# Antibody variants against a DUF3846 protein

The target was a DUF3846 domain-containing protein from Micrococcaceae.

Target sequence: MDTTKYTALIIPDDDAEAVRVERLEYNPEVLEGLVCGVLEDVIRGDWCVYLNAEGHYANHPVNARAARLMQECGVDDVVVPRGTAVFLGRGRNWGSAADVPEHLIRRAEQLFGGSGMAA

Starting Fv, numbered sequentially along each chain: VH: QVQLVQSGAEVKKPGASVKVSCKASGYTYDGAYMHWVRQAPGQGLEWMGRINPDLGSAKYAPRLQDRVTMTRDTSTSTVYMELSSLRSEDTAVYYCARQSNDEDFPDFVWGQGTTVTVSS VL: DVVMTQSPLSLPVTLGQPASISCKSSQSLPPDSPDDSLNWFQQRPGQSPRRLIYKISKRDSGVPDRFSGSGSGTDFTLKISRVEAEDVGVYYCMQMLPLPYTFGQGTRLEIK

Folding the sequences together gives this model.
Amino acid sequence: MDTTKYTALIIPDDDAEAVRVERLEYNPEVLEGLVCGVLEDVIRGDWCVYLNAEGHYANHPVNARAARLMQECGVDDVVVPRGTAVFLGRGRNWGSAADVPEHLIRRAEQLFGGSGMAA
Amino acid sequence: QVQLVQSGAEVKKPGASVKVSCKASGYTYDGAYMHWVRQAPGQGLEWMGRINPDLGSAKYAPRLQDRVTMTRDTSTSTVYMELSSLRSEDTAVYYCARQSNDEDFPDFVWGQGTTVTVSS
Amino acid sequence: DVVMTQSPLSLPVTLGQPASISCKSSQSLPPDSPDDSLNWFQQRPGQSPRRLIYKISKRDSGVPDRFSGSGSGTDFTLKISRVEAEDVGVYYCMQMLPLPYTFGQGTRLEIK
Repeated sequence: MDTTKYTALIIPDDDAEAVRVERLEYNPEVLEGLVCGVLEDVIRGDWCVYLNAEGHYANHPVNARAARLMQECGVDDVVVPRGTAVFLGRGRNWGSAADVPEHLIRRAEQLFGGSGMAA
Repeated sequence: QVQLVQSGAEVKKPGASVKVSCKASGYTYDGAYMHWVRQAPGQGLEWMGRINPDLGSAKYAPRLQDRVTMTRDTSTSTVYMELSSLRSEDTAVYYCARQSNDEDFPDFVWGQGTTVTVSS
Repeated sequence: DVVMTQSPLSLPVTLGQPASISCKSSQSLPPDSPDDSLNWFQQRPGQSPRRLIYKISKRDSGVPDRFSGSGSGTDFTLKISRVEAEDVGVYYCMQMLPLPYTFGQGTRLEIK
């Protein structure tokens, strides 16, 4: 198990919950707990987004904030995020991650800031 | 340069399982999916699925999702494809392929293929 | 599933002449996708496939400039400006946008 923690950007699907930045262990149980189900990933260069693979069938709402951030950062709009979205950087080796790129955090602050960003 | 070396040919009976390995060497940072694609004799290519080797998560073609499992071993940089309940129509060459997500140095590298023969 | 339909399925060509292979998708593939949405692969006899073109029109490293790709929406084309003996093989288009990823049925290029 990788016990190293990485900075993740977490966008809940409920607009009443703040977008937050947290340090996470990179392991399936932590990530599955956050997305509330079986993991799906969307890879974009040196970062990726973790989502619930079964969000449609679990009646998770569309995550409009995650969709907007993904679209503005070059993710194909065929991918419709549902439920909580977790953004992380990609590691240099299999089984590792990296901190989420700072440009994603900054863009999220620009789009969703005010009350939203927790460390 | 990434190179993919697959395990050797297999002969199986119907109803058995096969597990094909694909070892990556020359790996550099450039985030990637590892794909499995098969080709029946004289036929075209069929995508079977992909695995994210960073987390170990996989997506499968719906036709095969009940019989296929893809895994990886981080310590050996090896991915595996296991196909169960084999049928004669599963006779094919099985390829692994690495898709680079590096925008500056995109690459798509294929293994040499593994022949799996299913016969009674 | 997105169905990829290639034509012709068999393409005999005289050496030095151009060749053109069509690939049509059952639904539109956006041209500005950040993924490698439409790809072309070559499989020479007895070999593993090799990528020629990604993102509709971009040549992979080491691919001769006589290969070019074009298209948008549902209609895509691979062209070889002057066919050489080494170009014999089967050519596949592949869409890599919506899951599951799908190949065309292949076009066999032969020297006549």

All structures and outcomes here were computed, and none was confirmed by experiment.

## The VH loops and their neighbors

We begin with VH Pro53Gly and VH Leu55Thr, a design that ranked far lower than the starting baseline. Pro53 had rested against target Trp94, and Leu55 against target Tyr26, Pro28, Leu31 and Tyr50. The variant could not be placed reliably, so lost hydrophobic packing was only a plausible explanation.

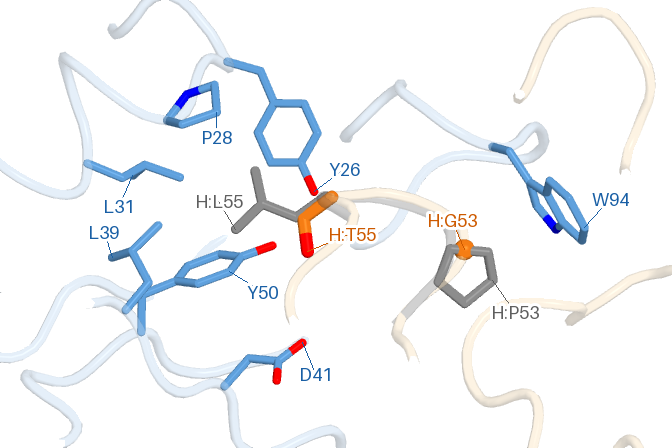
VH Pro53Gly and Leu55Thr are overlaid on the earlier pose near target Tyr26, Pro28 and Trp94, with old side chains gray, new ones orange and target residues blue. In every panel, a dashed line is a polar contact in that particular model; the discussion ignores those that don't recur across predictions.

VH Arg50Lys with VH Ser57Arg was predicted to be neutral. Neither original residue had a consistent partner, whereas Lys50 formed a salt bridge with target Glu40, and Arg57 with target Glu29 and Glu32. Hydrogen bonds to target Asp41 disappeared, however, perhaps cancelling those gains.

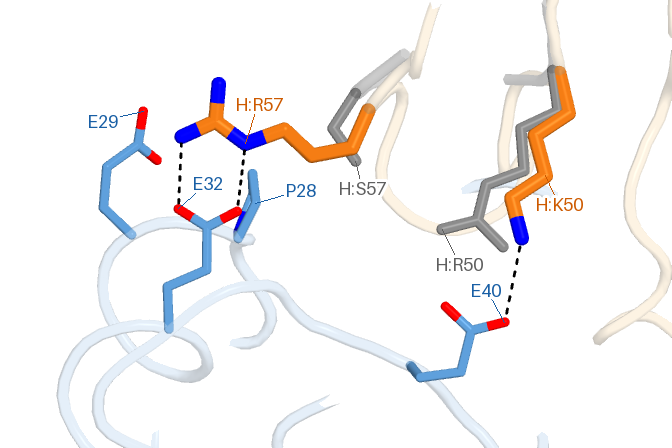
VH Arg50Lys and Ser57Arg appear with target Glu29, Glu32 and Glu40, the old binder overlaid on the new pose.

Next came VH Pro53Tyr and VH Asn101Tyr, predicted to be strongly deleterious. The original residues had touched target Trp94 and Ile43, respectively. Aromatic rings may have been too bulky there, but no dependable pose emerged to show it.

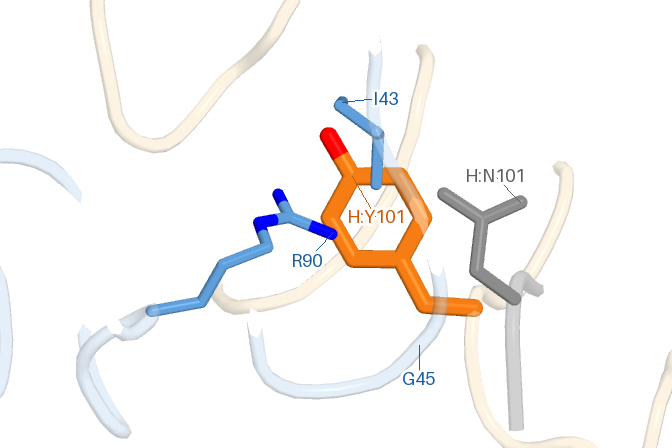
VH Asn101Tyr is overlaid on the earlier pose beside target Ile43, Gly45 and Arg90.

The design carrying VH Gly31Asn and VH Asp54Glu ranked lower. Gly31 had only grazed target Arg90, while Asp54 had formed a salt bridge with it and a backbone hydrogen bond with target Gly95. Glutamate's extra length might have disturbed this arrangement, though the new pose was uncertain.

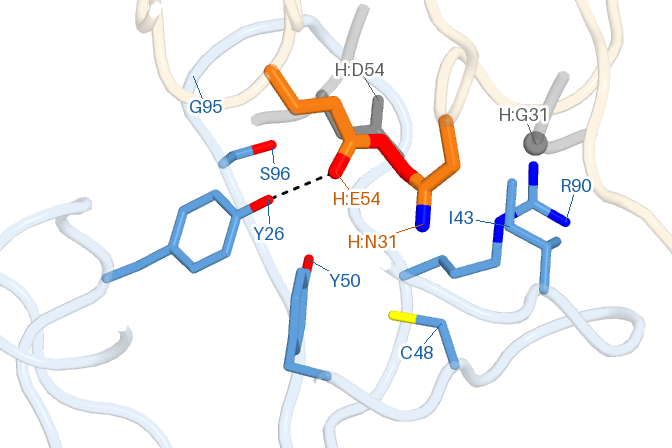
VH Gly31Asn and Asp54Glu are shown with target Tyr26, Ile43, Arg90 and Gly95.

## CDR-H1 and CDR-L1

Combining VH Gly31Lys with VL Pro34Leu left the ranking essentially unchanged. Both positions had made little contact. Now Lys31 reached target Ile43 and Tyr50, and Leu34 met target Val79, while VH Arg72 left target Trp94. New contacts alone were evidently not enough, and the starting design remained the baseline.

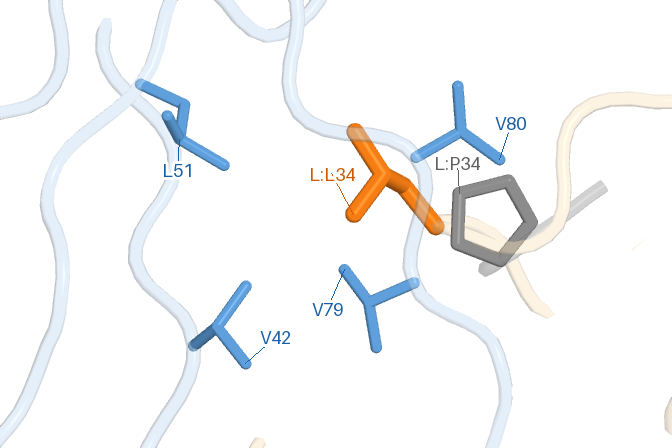
VL Pro34Leu appears with target Val42, Leu51 and Val79, the old binder overlaid on the new pose.

VH Asp30Ser together with VL Asp35Asn was predicted to be strongly beneficial. Asp30 had lacked a steady partner, but Ser30 hydrogen-bonded to the backbone of target Gly91 and Asn93 and nestled against Trp94. VL Asp35 had paired with target Arg44 while sitting near the negative target Asp76; Asn35 instead hydrogen-bonded to target Glu40.

A small hydroxyl side chain plausibly suited the target loop, and a neutral amide may have relieved repulsion. But the pose also shifted, giving up hydrogen bonds to target Asp41, and neither mutation was tested alone. Both were carried forward as the new baseline.

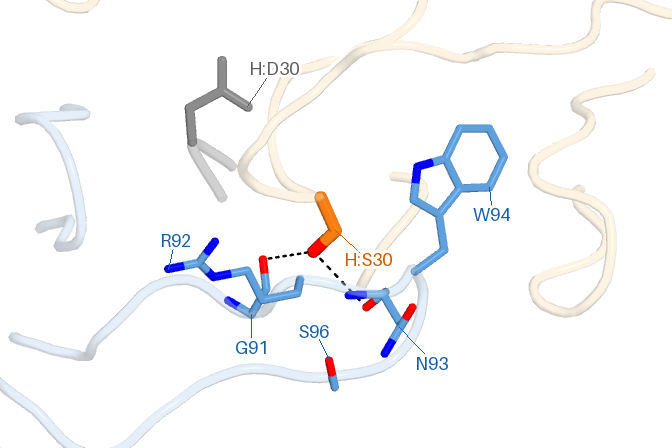
VH Asp30Ser appears with target Gly91, Asn93 and Trp94, the old binder overlaid on the new pose.

## Around target Trp94 and the Glu40 strand

Against this baseline, VH Thr28Asn with VH Asp54Tyr ranked lower. Position 28 stayed peripheral. Asp54 had contacted target Tyr26 and Gly95, and tyrosine extended to target Asn93 and Trp94 as well. Meanwhile, VH Tyr27 lost its hold on that tryptophan and VH Ser30 lost a backbone bond, suggesting that the larger ring unsettled its neighbors.

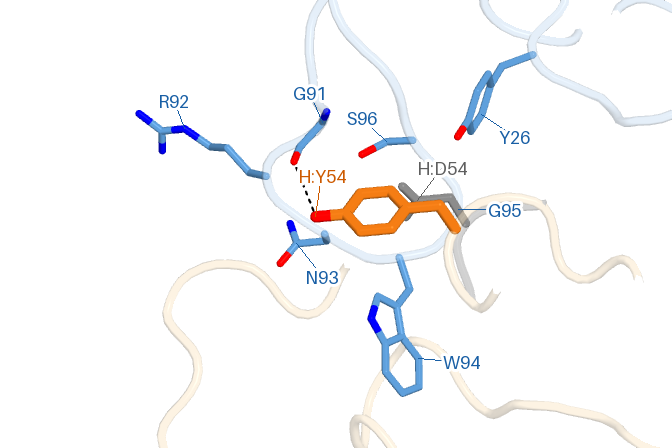
VH Asp54Tyr is shown among target Tyr26, Asn93, Trp94 and Gly95.

For VH Asp102Leu and VL Pro34Thr, the prediction was strongly deleterious. Leucine still touched target Ile43 but lost aspartate's hydrogen bond to the backbone of target Gly45. Threonine gave up proline's packing against target Leu51 and hardly reached the surface. Either loss could have mattered.

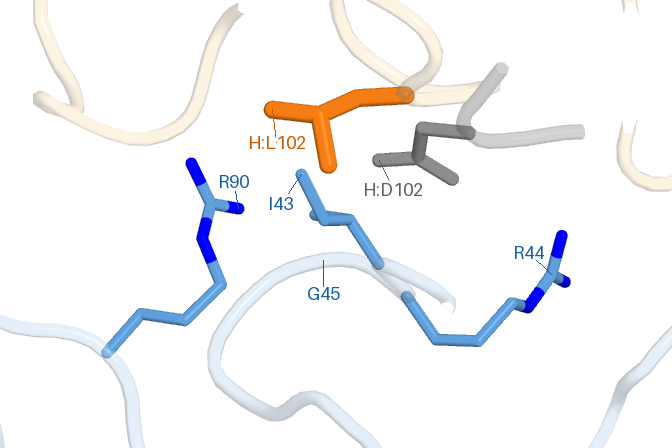
VH Asp102Leu is shown beside target Ile43, Gly45 and Arg90.

VH Pro53Trp paired with VL Asn35His ranked far lower. Locally, little looked amiss: Trp53 still met target Trp94, and His35 kept the hydrogen bond to target Glu40 while adding contacts nearby. Yet VH Ala24 and Tyr27 both lost contact with Trp94, so the bulky replacement for proline may have disrupted the pocket around it.

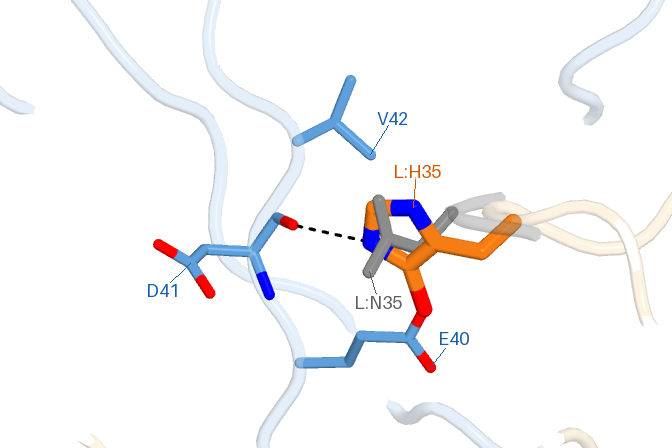
VL Asn35His is shown with target Glu40, Asp41 and Val42.

What about VL Asn35Arg with VL Leu97Tyr? This design was predicted to be deleterious. Arg35 exchanged the hydrogen bond to target Glu40 for a salt bridge, and Tyr97 engaged target His56 and Tyr57, where leucine had merely brushed Tyr57. These contacts did not explain the decline.

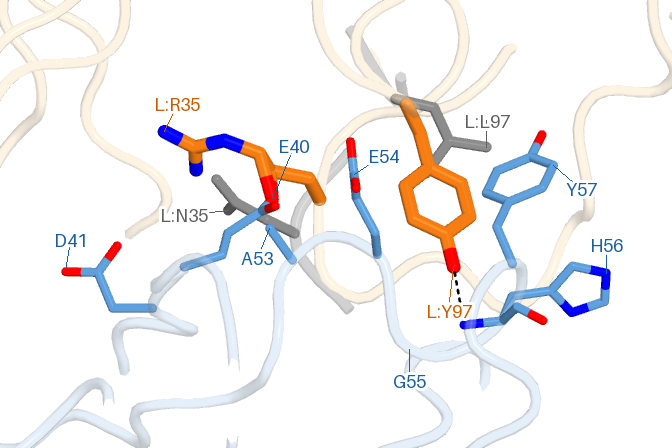
VL Asn35Arg and Leu97Tyr are shown with target Glu40, His56 and Tyr57.

## CDR-H3 and CDR-H2

With VH Asp54Asn and VH Asp102Glu, the design ranked lower. Asn54 retained its partners and added a hydrogen bond to target Tyr26. Glu102 gained a salt bridge to target Arg90 but no longer lay against target Ile43. Farther away, VL Asp32 lost hydrogen bonds to target His56 and Val80, so even conservative mutations may have carried costs across the interface.

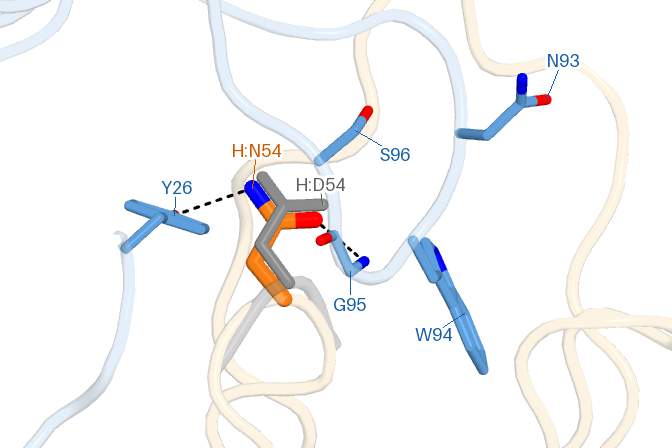
VH Asp54Asn is shown near target Tyr26, Trp94 and Gly95.

VH Gln99Arg and VH Glu103Val were predicted to be beneficial. Gln99 had made no lasting contact, whereas Arg99 formed a salt bridge with target Glu40. Glu103 had bonded to the backbone of target Asp76, bringing like charges together. Val103 instead packed against target Arg44 and Val75 and made a backbone hydrogen bond with target Ile43.

Adding a positive charge and removing a negative one probably suited this acidic surface, although their contributions could not be separated. Both mutations joined the baseline.

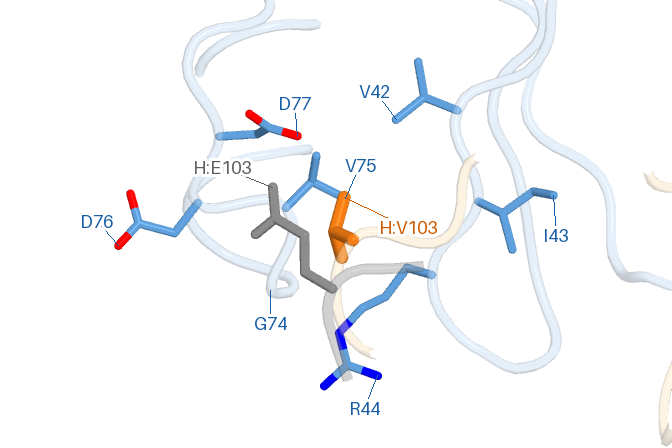
VH Glu103Val is shown with target Ile43, Arg44, Val75 and Asp76.

## The target's Gly95 loop and Tyr57 helix

On that background, VH Asp54Val with VL Pro30Ser ranked lower. Valine kept contact with target Tyr26 but could bond to target Gly95 only through its own backbone. VL Pro30 had covered target His56 and Tyr57, while serine reached just His56. A lost side-chain hydrogen bond and reduced aromatic packing were both plausible causes.

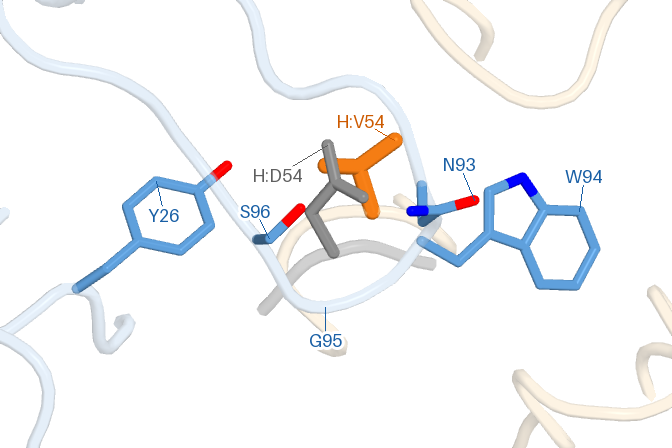
VH Asp54Val is shown beside target Tyr26, Trp94 and Gly95.

The pairing of VH Ser30Thr and VL Leu97Tyr was predicted to be neutral. Threonine preserved most of serine's contacts around target Gly91, presumably because it kept a hydroxyl. Tyr97, like leucine, lay against target Tyr57, and its added hydrogen bonds to the nearby target backbone brought no net advantage. The baseline stayed as it was.

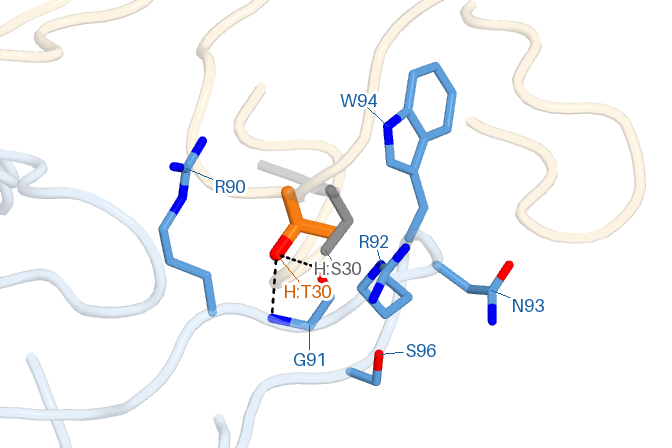
VH Ser30Thr is shown with target Gly91, Asn93 and Trp94.

VH Asp54Thr with VL Asn35Tyr was predicted to be deleterious. Thr54 replaced aspartate's side-chain bond to target Gly95 with a backbone one. Tyr35 reached target Asn52 and Ala53 but surrendered the hydrogen bond to target Glu40. The original polar groups may simply have fitted better.

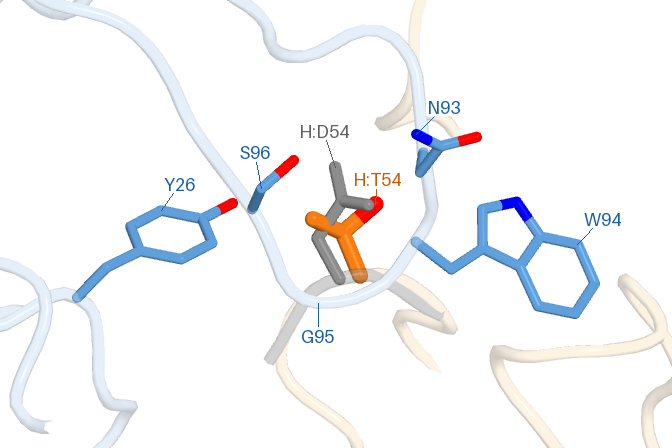
VH Asp54Thr is shown near target Tyr26, Gly95 and Ser96.

## The whole interface

The best design combined VH Asp30Ser, Gln99Arg and Glu103Val with VL Asp35Asn. It ranked far higher than the start, and its interface was predicted with confidence.

Its sequence: VH: QVQLVQSGAEVKKPGASVKVSCKASGYTYSGAYMHWVRQAPGQGLEWMGRINPDLGSAKYAPRLQDRVTMTRDTSTSTVYMELSSLRSEDTAVYYCARRSNDVDFPDFVWGQGTTVTVSS VL: DVVMTQSPLSLPVTLGQPASISCKSSQSLPPDSPNDSLNWFQQRPGQSPRRLIYKISKRDSGVPDRFSGSGSGTDFTLKISRVEAEDVGVYYCMQMLPLPYTFGQGTRLEIK

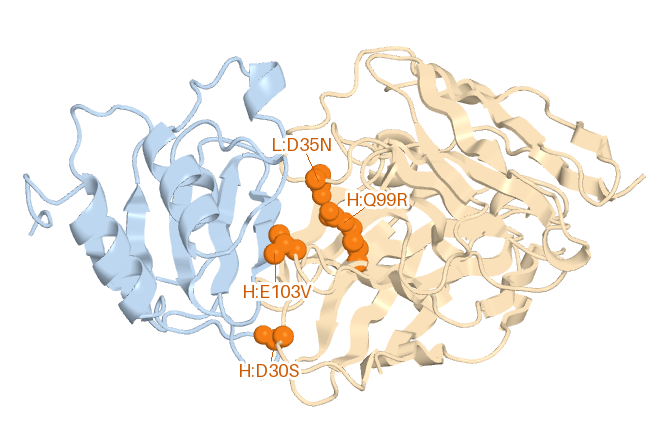
The whole final complex is shown with the target pale blue, the binder pale orange and side chains that differ from the start as orange spheres.

So what did this target want from a binder? The predictions favored a pocket for target Trp94, lined by VH Tyr27, Pro53 and framework residues including Ala24. Beside it, they favored serine or threonine at VH 30, aspartate at VH 54 and hydrophobic VH Leu55. Along the target strand from Glu40 to Arg44, the preferred combination was positive VH Arg99, short, acidic VH Asp102, nonpolar VH Val103 and neutral, polar VL Asn35. VL Pro30 and Pro34 added packing against target Tyr57 and Leu51, respectively.

The predictions disfavored glycine or large aromatics at VH 53, every replacement tried at VH 54, and larger side chains in place of VL Asn35, although each was tested alongside another mutation. Overall, they favored keeping the tryptophan pocket intact and acidic groups away from target Asp76 over simply accumulating contacts.